Biochemist: The target is an ABC transporter substrate binding protein from an unclassified Bradyrhizobium.

Its sequence is: MAKGSPNALLVINDATIIDMRERIASLALSHRIPVFSSIPEMTDVGGIVGYGTPRADLYRRSAYYVKRILDGAQPADLAVEQPTRIELSIDLKTAKALGITIPDTLLARADRVIE

The starting minibinder is: SDPEDLAFLRTIRARIEANIEFYADLRRDGWSPPELPLAGPILSRLSSRAFSEIEAAGPEGMSDDEMRRIYRRHARRARRAADRARRRYRRANS

Backbone model:
Amino acid sequence: MAKGSPNALLVINDATIIDMRERIASLALSHRIPVFSSIPEMTDVGGIVGYGTPRADLYRRSAYYVKRILDGAQPADLAVEQPTRIELSIDLKTAKALGITIPDTLLARADRVIE
Amino acid sequence: SDPEDLAFLRTIRARIEANIEFYADLRRDGWSPPELPLAGPILSRLSSRAFSEIEAAGPEGMSDDEMRRIYRRHARRARRAADRARRRYRRANS
């Protein structure tokens, strides 16, 4: 489990792992190896658990900030938004197919559960 | 082949474990959000060197403990470089 460093993981800073995520998940699944990740979107490609800041949130925040300035907002007047939302995503269907029991305490904390 | 695929996945798992430990240590040691991006490229470069070392040594015959030791060695190098980068950053912004 990626319990030890969810806010400090910034595993998104390992571009090599992120770039290879579909290959990693596909190979692991074909060999019945569960994949855990610091990228919540990993559960979209076959990972069992993803725990981190969604990449879409980073893009959405940037676009929002740019739009506000283009619409006339002064940079000094913009609220500084917290940049670090952490999402826990669990693919329960794939976990069950691999015979893996996800603890109820972890499921209770999940922001998204697939099936 | 299956042995090659499994060795690759074991190498990836070891890299992920080392990355998680590295960032957990930074957080425990008081690294702030603006400082964390300083460490990412450094860790990525040193972890890629560890991956290349494992590939050159033949990962199919390598134990998980040996893979872990290689990643930890490079992570310690990355930590020292990250600490130097943080000190430079703090001086420039004091």
């Amino acid at each position: 489990m990626a319990k030890g460093s969810p806010n400090a993981l910034l595993v998104i800073n390992d571009a090599t792992i992120i770039d290879m995520r579909e290959r990693i998940a596909s190979l692991a699944l074909s060999h019945r190896i569960p994949v855990f990740s610091s990228i919540p979107e990993m559960t979209d490609v076959g990972g069992i658990v993803g725990y981190g800041t969604p990449r879409a949130d980073l893009y959405r925040r940037s676009a929002y900030y740019v739009k506000r300035i283009l619409d006339g907002a002064q940079p000094a007047d913009l609220a500084v938004e917290q940049p670090t939302r952490i999402e826990l995503s669990i693919d329960l269907k794939t976990a069950k197919a691999l015979g893996i029991t996800i603890p109820d305490t972890l499921l209770a904390r999940a922001d998204r559960v697939i099936e | 082949s299956d042995p090659e695929d499994l060795a690759f996945l074991r190498t990836i798992r070891a890299r992920i474990e080392a990355n998680i430990e590295f960032y957990a240590d930074l957080r425990r040691d008081g690294w702030s959000p603006p400082e964390l991006p300083l460490a990412g490229p450094i860790l990525s470069r040193l972890s890629s060197r560890a991956f290349s070392e494992i590939e050159a040594a033949g990962p199919e015959g390598m134990s998980d403990d040996e893979m872990r030791r290689i990643y930890r060695r490079h992570a310690r190098r990355a930590r020292r470089a990250a600490d130097r980068a943080r000190r430079r950053y703090r001086r420039a912004n004091s």

Structural biologist: The structures and binding outcomes here are all computer predictions, not measurements.

Biochemist: The first trial swaps F8S, L9F and R27V into the binder's first helix. Does this variant lose affinity for the target?

Structural biologist: Yes, predicted affinity falls. Neither it nor the starting design can be placed reliably on the target, so contacts cannot explain why. The starting design remains the parent sequence, the best so far and the base for new swaps.

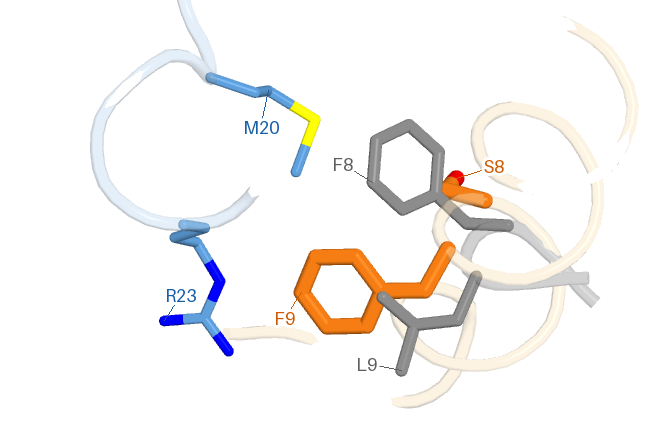
Binder swaps L9F and F8S near target M20 and R23, with old side chains gray, new ones orange and target residues blue. Each close-up shows one of several predicted models, with close polar atoms joined by dashes; a bond that most other predictions lack is treated as absent in the text.

Biochemist: Do N19K in the first helix and S44N in the second weaken the interaction?

Structural biologist: No, the predicted interaction tightens, and a definite binding mode emerges. Binder K19 lies against target I12, hydrogen bonds to the backbone of N13 and forms a salt bridge with D14, while binder N44 hydrogen bonds to target T16. Lysine's hydrocarbon stem and positive tip plausibly suit this partly greasy, partly acidic loop, though either swap could be responsible. Both enter the parent sequence.

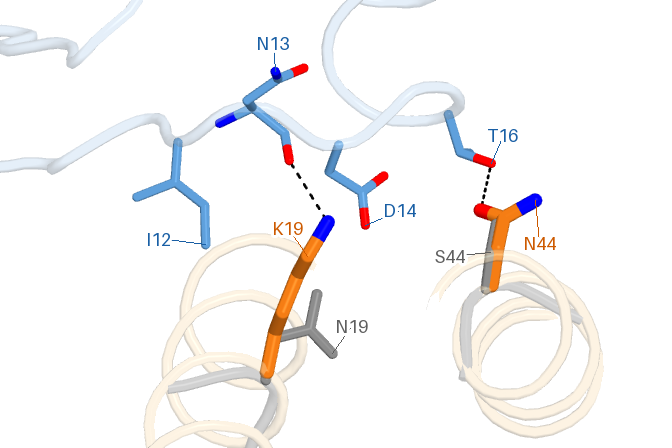
Binder swaps N19K and S44N with target I12, N13, D14 and T16.

Biochemist: With L9Q, I16F and N44E, would the binder hold on more firmly?

Structural biologist: No, it is predicted to hold far less firmly, with no reliable placement. In the parent sequence, binder L9 rests on target I24, L27 and A28, and binder I16 on target L10, I12 and I17. Glutamine may be too polar for the first patch and phenylalanine too bulky for the second. Glutamate also replaces the asparagine bonded to target T16, putting negative charge near an acidic loop.

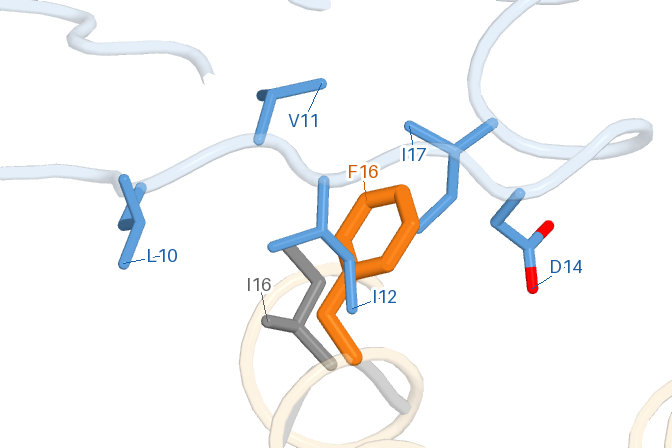
Binder swap I16F with target L10, I12 and I17.

Biochemist: Do L6F and D64E strengthen the binder's hold?

Structural biologist: No, predicted binding gets weaker. Binder L6 touches target H31, while binder D64, in the third helix, only grazes target G4. The variant has no dependable docking position, and those modest contacts do not reveal which swap matters.

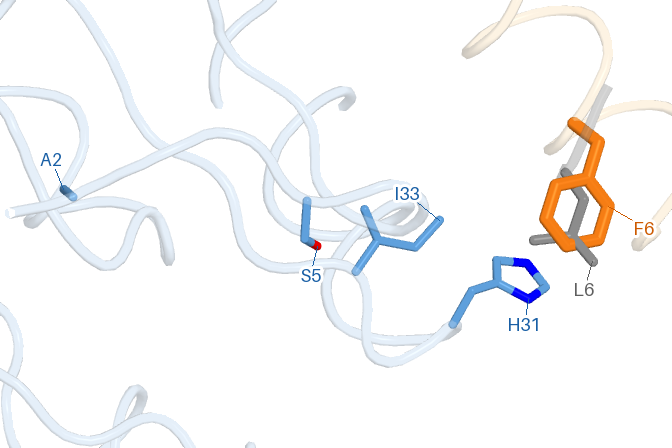
Binder swap L6F with target A2, S5, H31 and I33.

Biochemist: Does the variant with D5E and L9Y lose affinity?

Structural biologist: Yes, much of the predicted affinity is lost, and its placement becomes uncertain. Binder D5 sits against target L27 and hydrogen bonds to H31. Glutamate keeps the charge, but its extra length may misalign that bond, while tyrosine may crowd the nonpolar patch that binder L9 occupies.

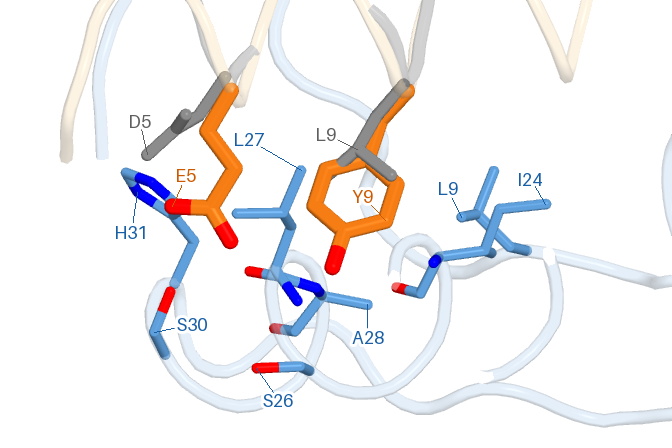
Binder swaps L9Y and D5E with target I24, L27, A28 and H31.

Biochemist: Do L6E and R15M weaken the interaction?

Structural biologist: Yes, they greatly weaken the modelled interaction, leaving no clear binding mode. Binder R15 forms a salt bridge with target D14, hydrogen bonds to T16 and leans on I17. Methionine could supply the packing but not the charge pairing. L6E meanwhile puts a charge where leucine meets target H31, so both may contribute.

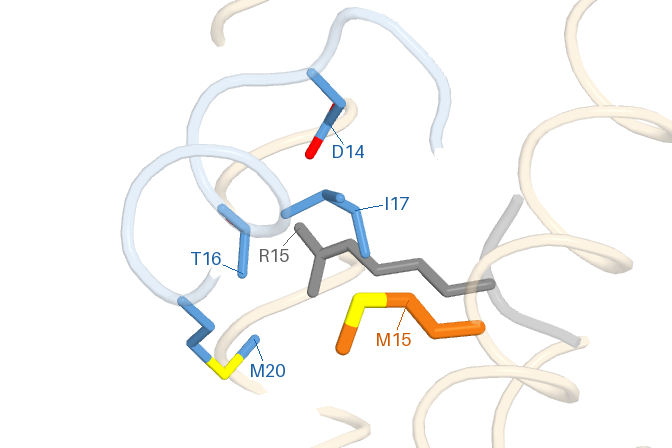
Binder swap R15M with target D14, T16, I17 and M20.

Biochemist: Would F8Y and R13T make the binder hold on more firmly?

Structural biologist: No, the expected hold is far looser, with no trustworthy arrangement. Binder F8 nestles among target M20, R23, I24 and L27, where tyrosine's hydroxyl might be buried without a partner. Threonine may also be too short to reach target P6 as binder R13 does, and it favors helices less.

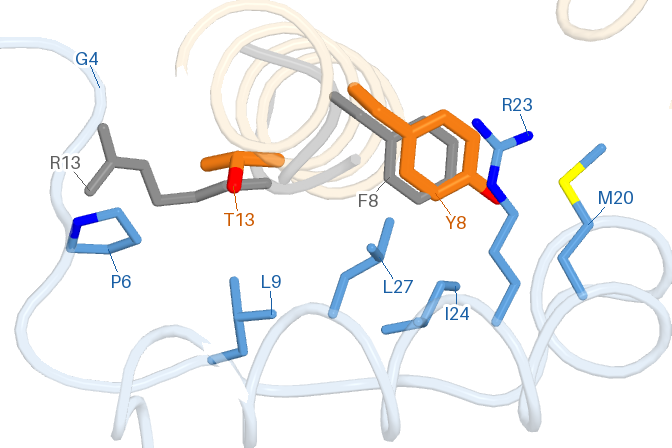
Binder swaps F8Y and R13T with target P6, M20, R23, I24 and L27.

Biochemist: Do L6R and L9Q strengthen binding?

Structural biologist: No, computed binding gets much weaker, and the binder finds no settled position. Both leucines face a target helix, binder L6 at target H31 and binder L9 at target I24, L27 and A28. Making both polar probably costs the binder part of its hydrophobic face.

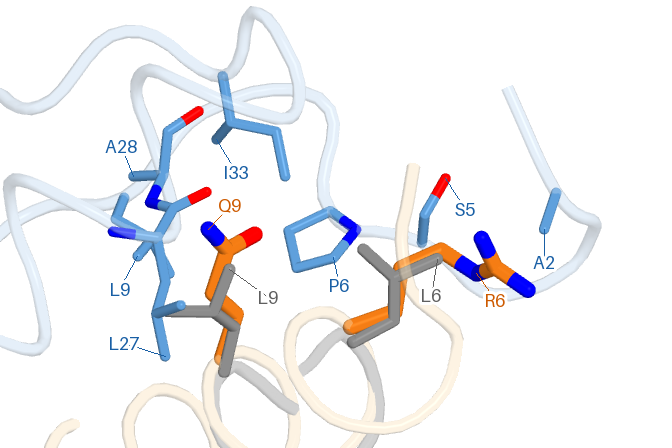
Binder swaps L9Q and L6R with target S5, L27, A28 and I33.

Biochemist: Does the variant carrying F8V and L9E lose affinity?

Structural biologist: Yes, predicted affinity drops sharply, with no convincing complex. Binder F8 and L9 together cover the target helix from M20 to A28. Valine likely fills too little of the ring's space, and burying glutamate against nonpolar side chains is generally costly.

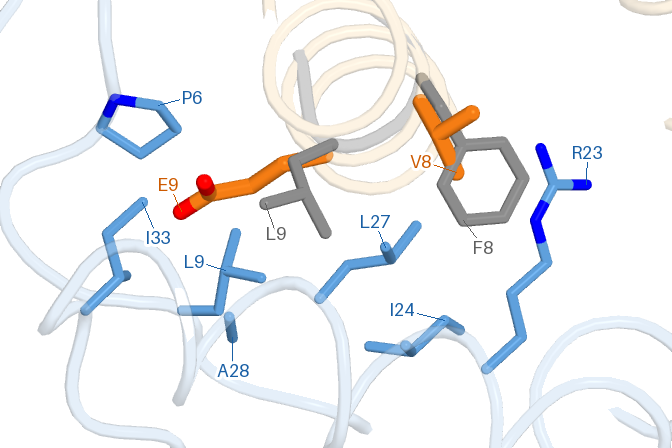
Binder swaps L9E and F8V with target R23, I24, L27 and A28.

Biochemist: Do F8E and R13M weaken the interaction?

Structural biologist: Yes, the prediction is far weaker, and the docking is unresolved. Although binder F8 touches positively charged target R23, its other partners are hydrophobic, so glutamate is probably a poor match. Methionine also replaces the arginine resting on target P6, and its effect cannot be separated.

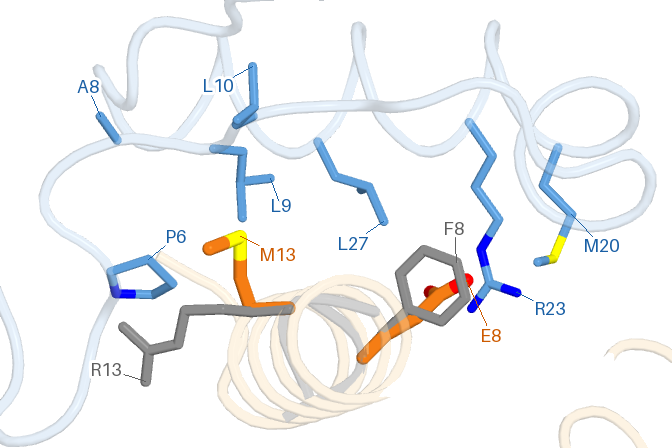
Binder swaps F8E and R13M with target P6, M20, R23 and L27.

Biochemist: With L9E, R15S and K19Q, would the grip be firmer?

Structural biologist: No, the modelled grip is much less firm, without a reliable placement. Binder R15 and K19 both form salt bridges with target D14, and neither neutral replacement can do that. Glutamate at binder position 9 also brings charge to a greasy patch, so two regions may suffer at once.

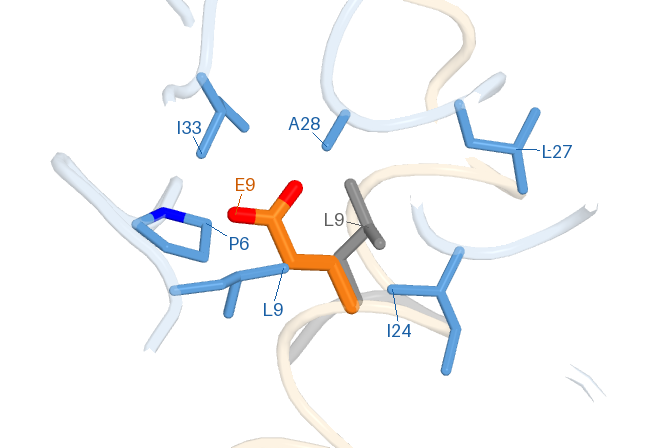
Binder swap L9E with target I24, L27 and A28.

Biochemist: Do R15L and K19V strengthen the hold?

Structural biologist: No, binding is predicted to get far weaker, and no clear binding mode remains. Here binder F8 and L9 are intact, but both positive partners of target D14 are gone. That suggests hydrophobic side chains near target I12 and I17 cannot make up for the charge pairing.

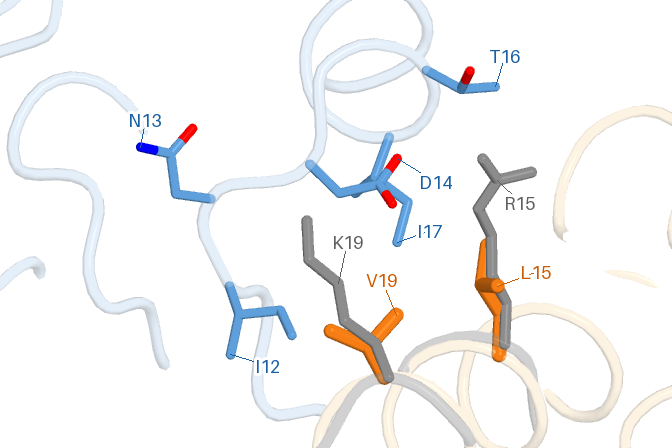
Binder swaps R15L and K19V with target I12, D14, T16 and I17.

Biochemist: The parent sequence still carries just N19K and S44N. Does adding L6F and I16T cost it affinity?

Structural biologist: No, it gains a great deal of predicted affinity, and both swaps join the parent sequence. Binder F6 keeps the contact with target H31 and also reaches S5. Binder T16 gives up isoleucine's contact with target I17 but still touches L10 and I12, and adds a hydrogen bond to the backbone of target L10. Threonine seems suited to this strand, offering a hydroxyl for the backbone and a methyl for packing.

Elsewhere, binder I12 now meets target L9 and binder N44 meets target D14, while binder R15 and N44 lose their hydrogen bonds to target T16. Since L6F fares worse alongside D64E, it is tempting to credit I16T, but neither swap appears alone.

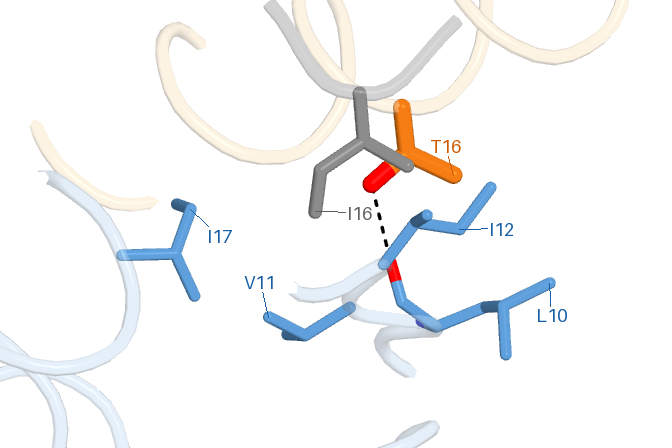
Binder swap I16T with target L10, V11, I12 and I17.

Biochemist: Do F8V and N44Q weaken the interaction?

Structural biologist: Yes, the computed interaction weakens greatly. Binder F8 touches target M20, R23, I24 and L27, whereas valine reaches only L27. Glutamine at binder position 44 still touches target D14, as asparagine does, so losing the ring is the likelier cause.

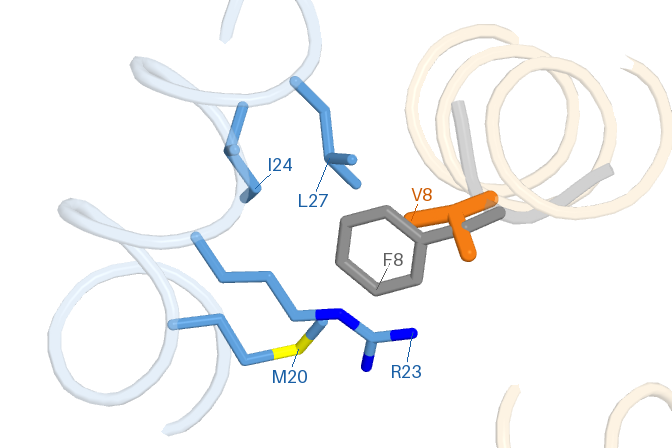
Binder swap F8V with target M20, R23, I24 and L27.

Biochemist: Would the binder hold on more firmly with L9A and R10P?

Structural biologist: No, far less firmly in the prediction, with no dependable position. Alanine probably cannot cover target L27 and A28 as binder L9 does. Binder R10 has no consistent target contact in this parent sequence, but proline lacks a backbone hydrogen bond donor and could distort the main binding helix.

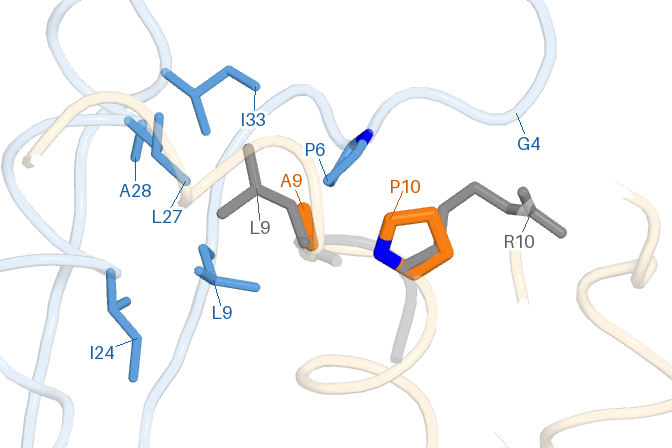
Binder swaps L9A and R10P with target G4, P6, L27 and A28.

Biochemist: Do R13K and I20V strengthen binding?

Structural biologist: No, predicted binding stays roughly where it is, and the parent sequence is unchanged. Binder R13 hydrogen bonds to the backbone of target G4 and rests on P6, while lysine only brushes target P6 and L9. Valine at binder position 20 likewise thins the contact with target I12. These contacts apparently have some slack.

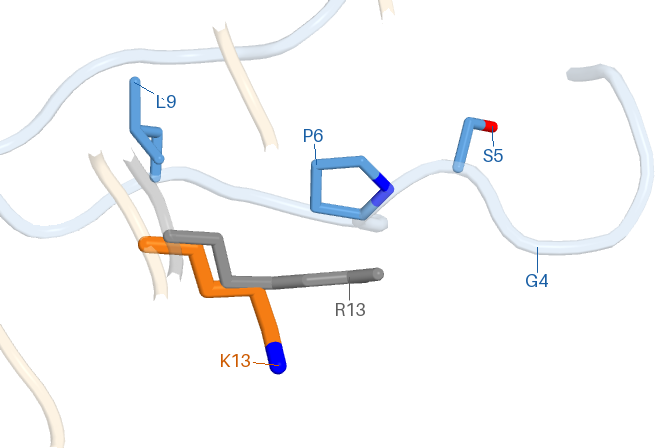
Binder swap R13K with target G4, S5, P6 and L9.

Biochemist: Does the variant with I20L, E60V and M67I lose affinity?

Structural biologist: No, it gains predicted affinity, and all three swaps enter the parent sequence. Binder L20 lies against target I12, just as isoleucine does. Binder positions 60, in a loop, and 67, in the third helix, make no lasting target contact before or after. Leucine's greater preference for helices might help, but the contacts do not explain the gain.

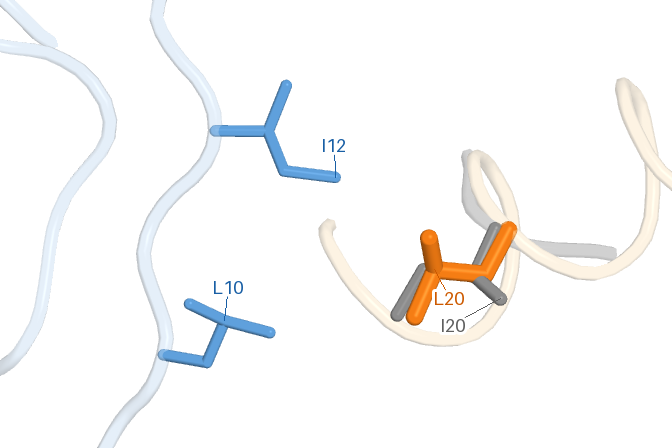
Binder swap I20L with target L10 and I12.

Biochemist: Do D2H, D5W and K19Y weaken the interaction?

Structural biologist: Yes, the modelled interaction is far weaker, and its geometry becomes uncertain. Binder D2 and D5 both touch target H31, with D5 making a hydrogen bond, and binder K19 pairs with target D14. The aromatic replacements add bulk and probably disrupt polar contacts at both ends of the interface.

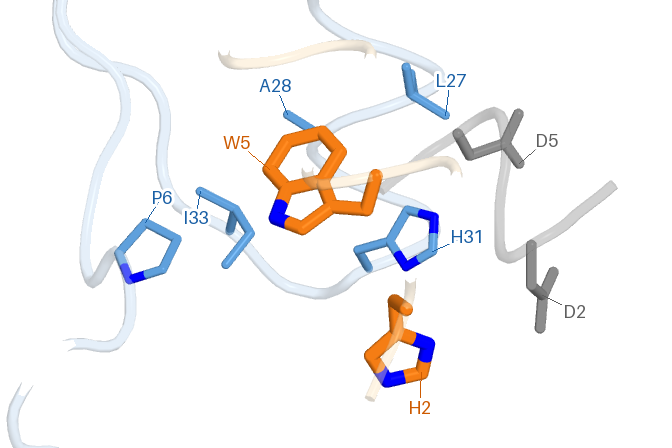
Binder swaps D5W and D2H with target L27, A28 and H31.

Biochemist: With D5N and K19I, would the hold be firmer?

Structural biologist: No, it is expected to be far less firm. Binder N5 keeps target L27 but loses H31, and binder I19 keeps target I12 but loses the salt bridge to D14. The binder also shifts: its R15 gains a hydrogen bond to the backbone of target I12, while its D2, F6 and I12 lose touch with target H31, S5 and I17, respectively. One or both of the removed charges may help keep the helix aligned.

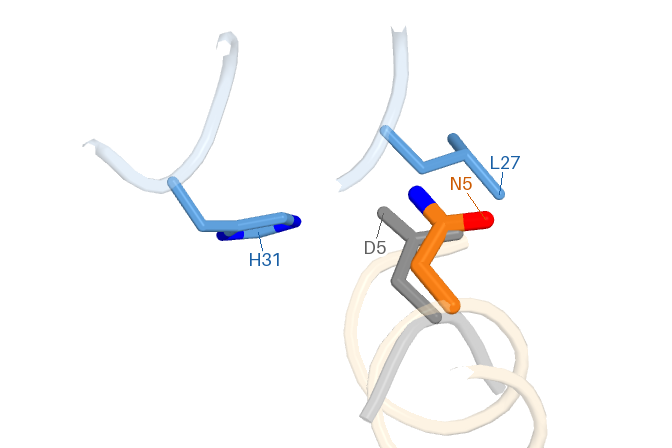
Binder swap D5N with target L27 and H31.

Biochemist: Which design comes out best overall?

Structural biologist: The one carrying L6F, I16T, N19K, I20L, S44N, E60V and M67I. It is predicted to bind far better than the start, with a well-defined interface.

Its sequence is: SDPEDFAFLRTIRARTEAKLEFYADLRRDGWSPPELPLAGPILNRLSSRAFSEIEAAGPVGMSDDEIRRIYRRHARRARRAADRARRRYRRANS

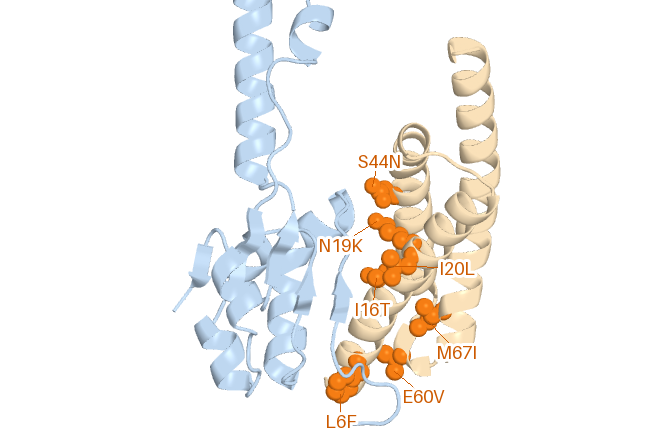
The final complex, with the target pale blue, the binder pale orange and side chains that differ from the start as orange spheres.

Biochemist: What does this target want from a binder?

Structural biologist: Every trial combines swaps, so individual preferences are inferences. The predictions favor one helix carrying most of the interface, with a hydrophobic center: binder F8 against target M20, R23, I24 and L27, binder L9 against target L27 and A28, and binder I12 against target L9, I17 and I24.

On one side, they favor positive binder R15 and K19 around target D14, a small hydroxyl-bearing threonine at binder position 16 for the backbone of target L10, and an aliphatic residue at binder position 20. On the other, they favor acidic binder D5 and aromatic F6 beside target H31, while binder position 13 appears to tolerate lysine in place of arginine. The binder's second helix lends support, with N44, S48 and F51 meeting target D14, T16 and M20, respectively.

The predictions disfavor shrinking binder F8 or L9 or making them polar, putting an aromatic ring at position 9, replacing D5, removing the positive charges at 15 and 19, and placing proline within the binding helix.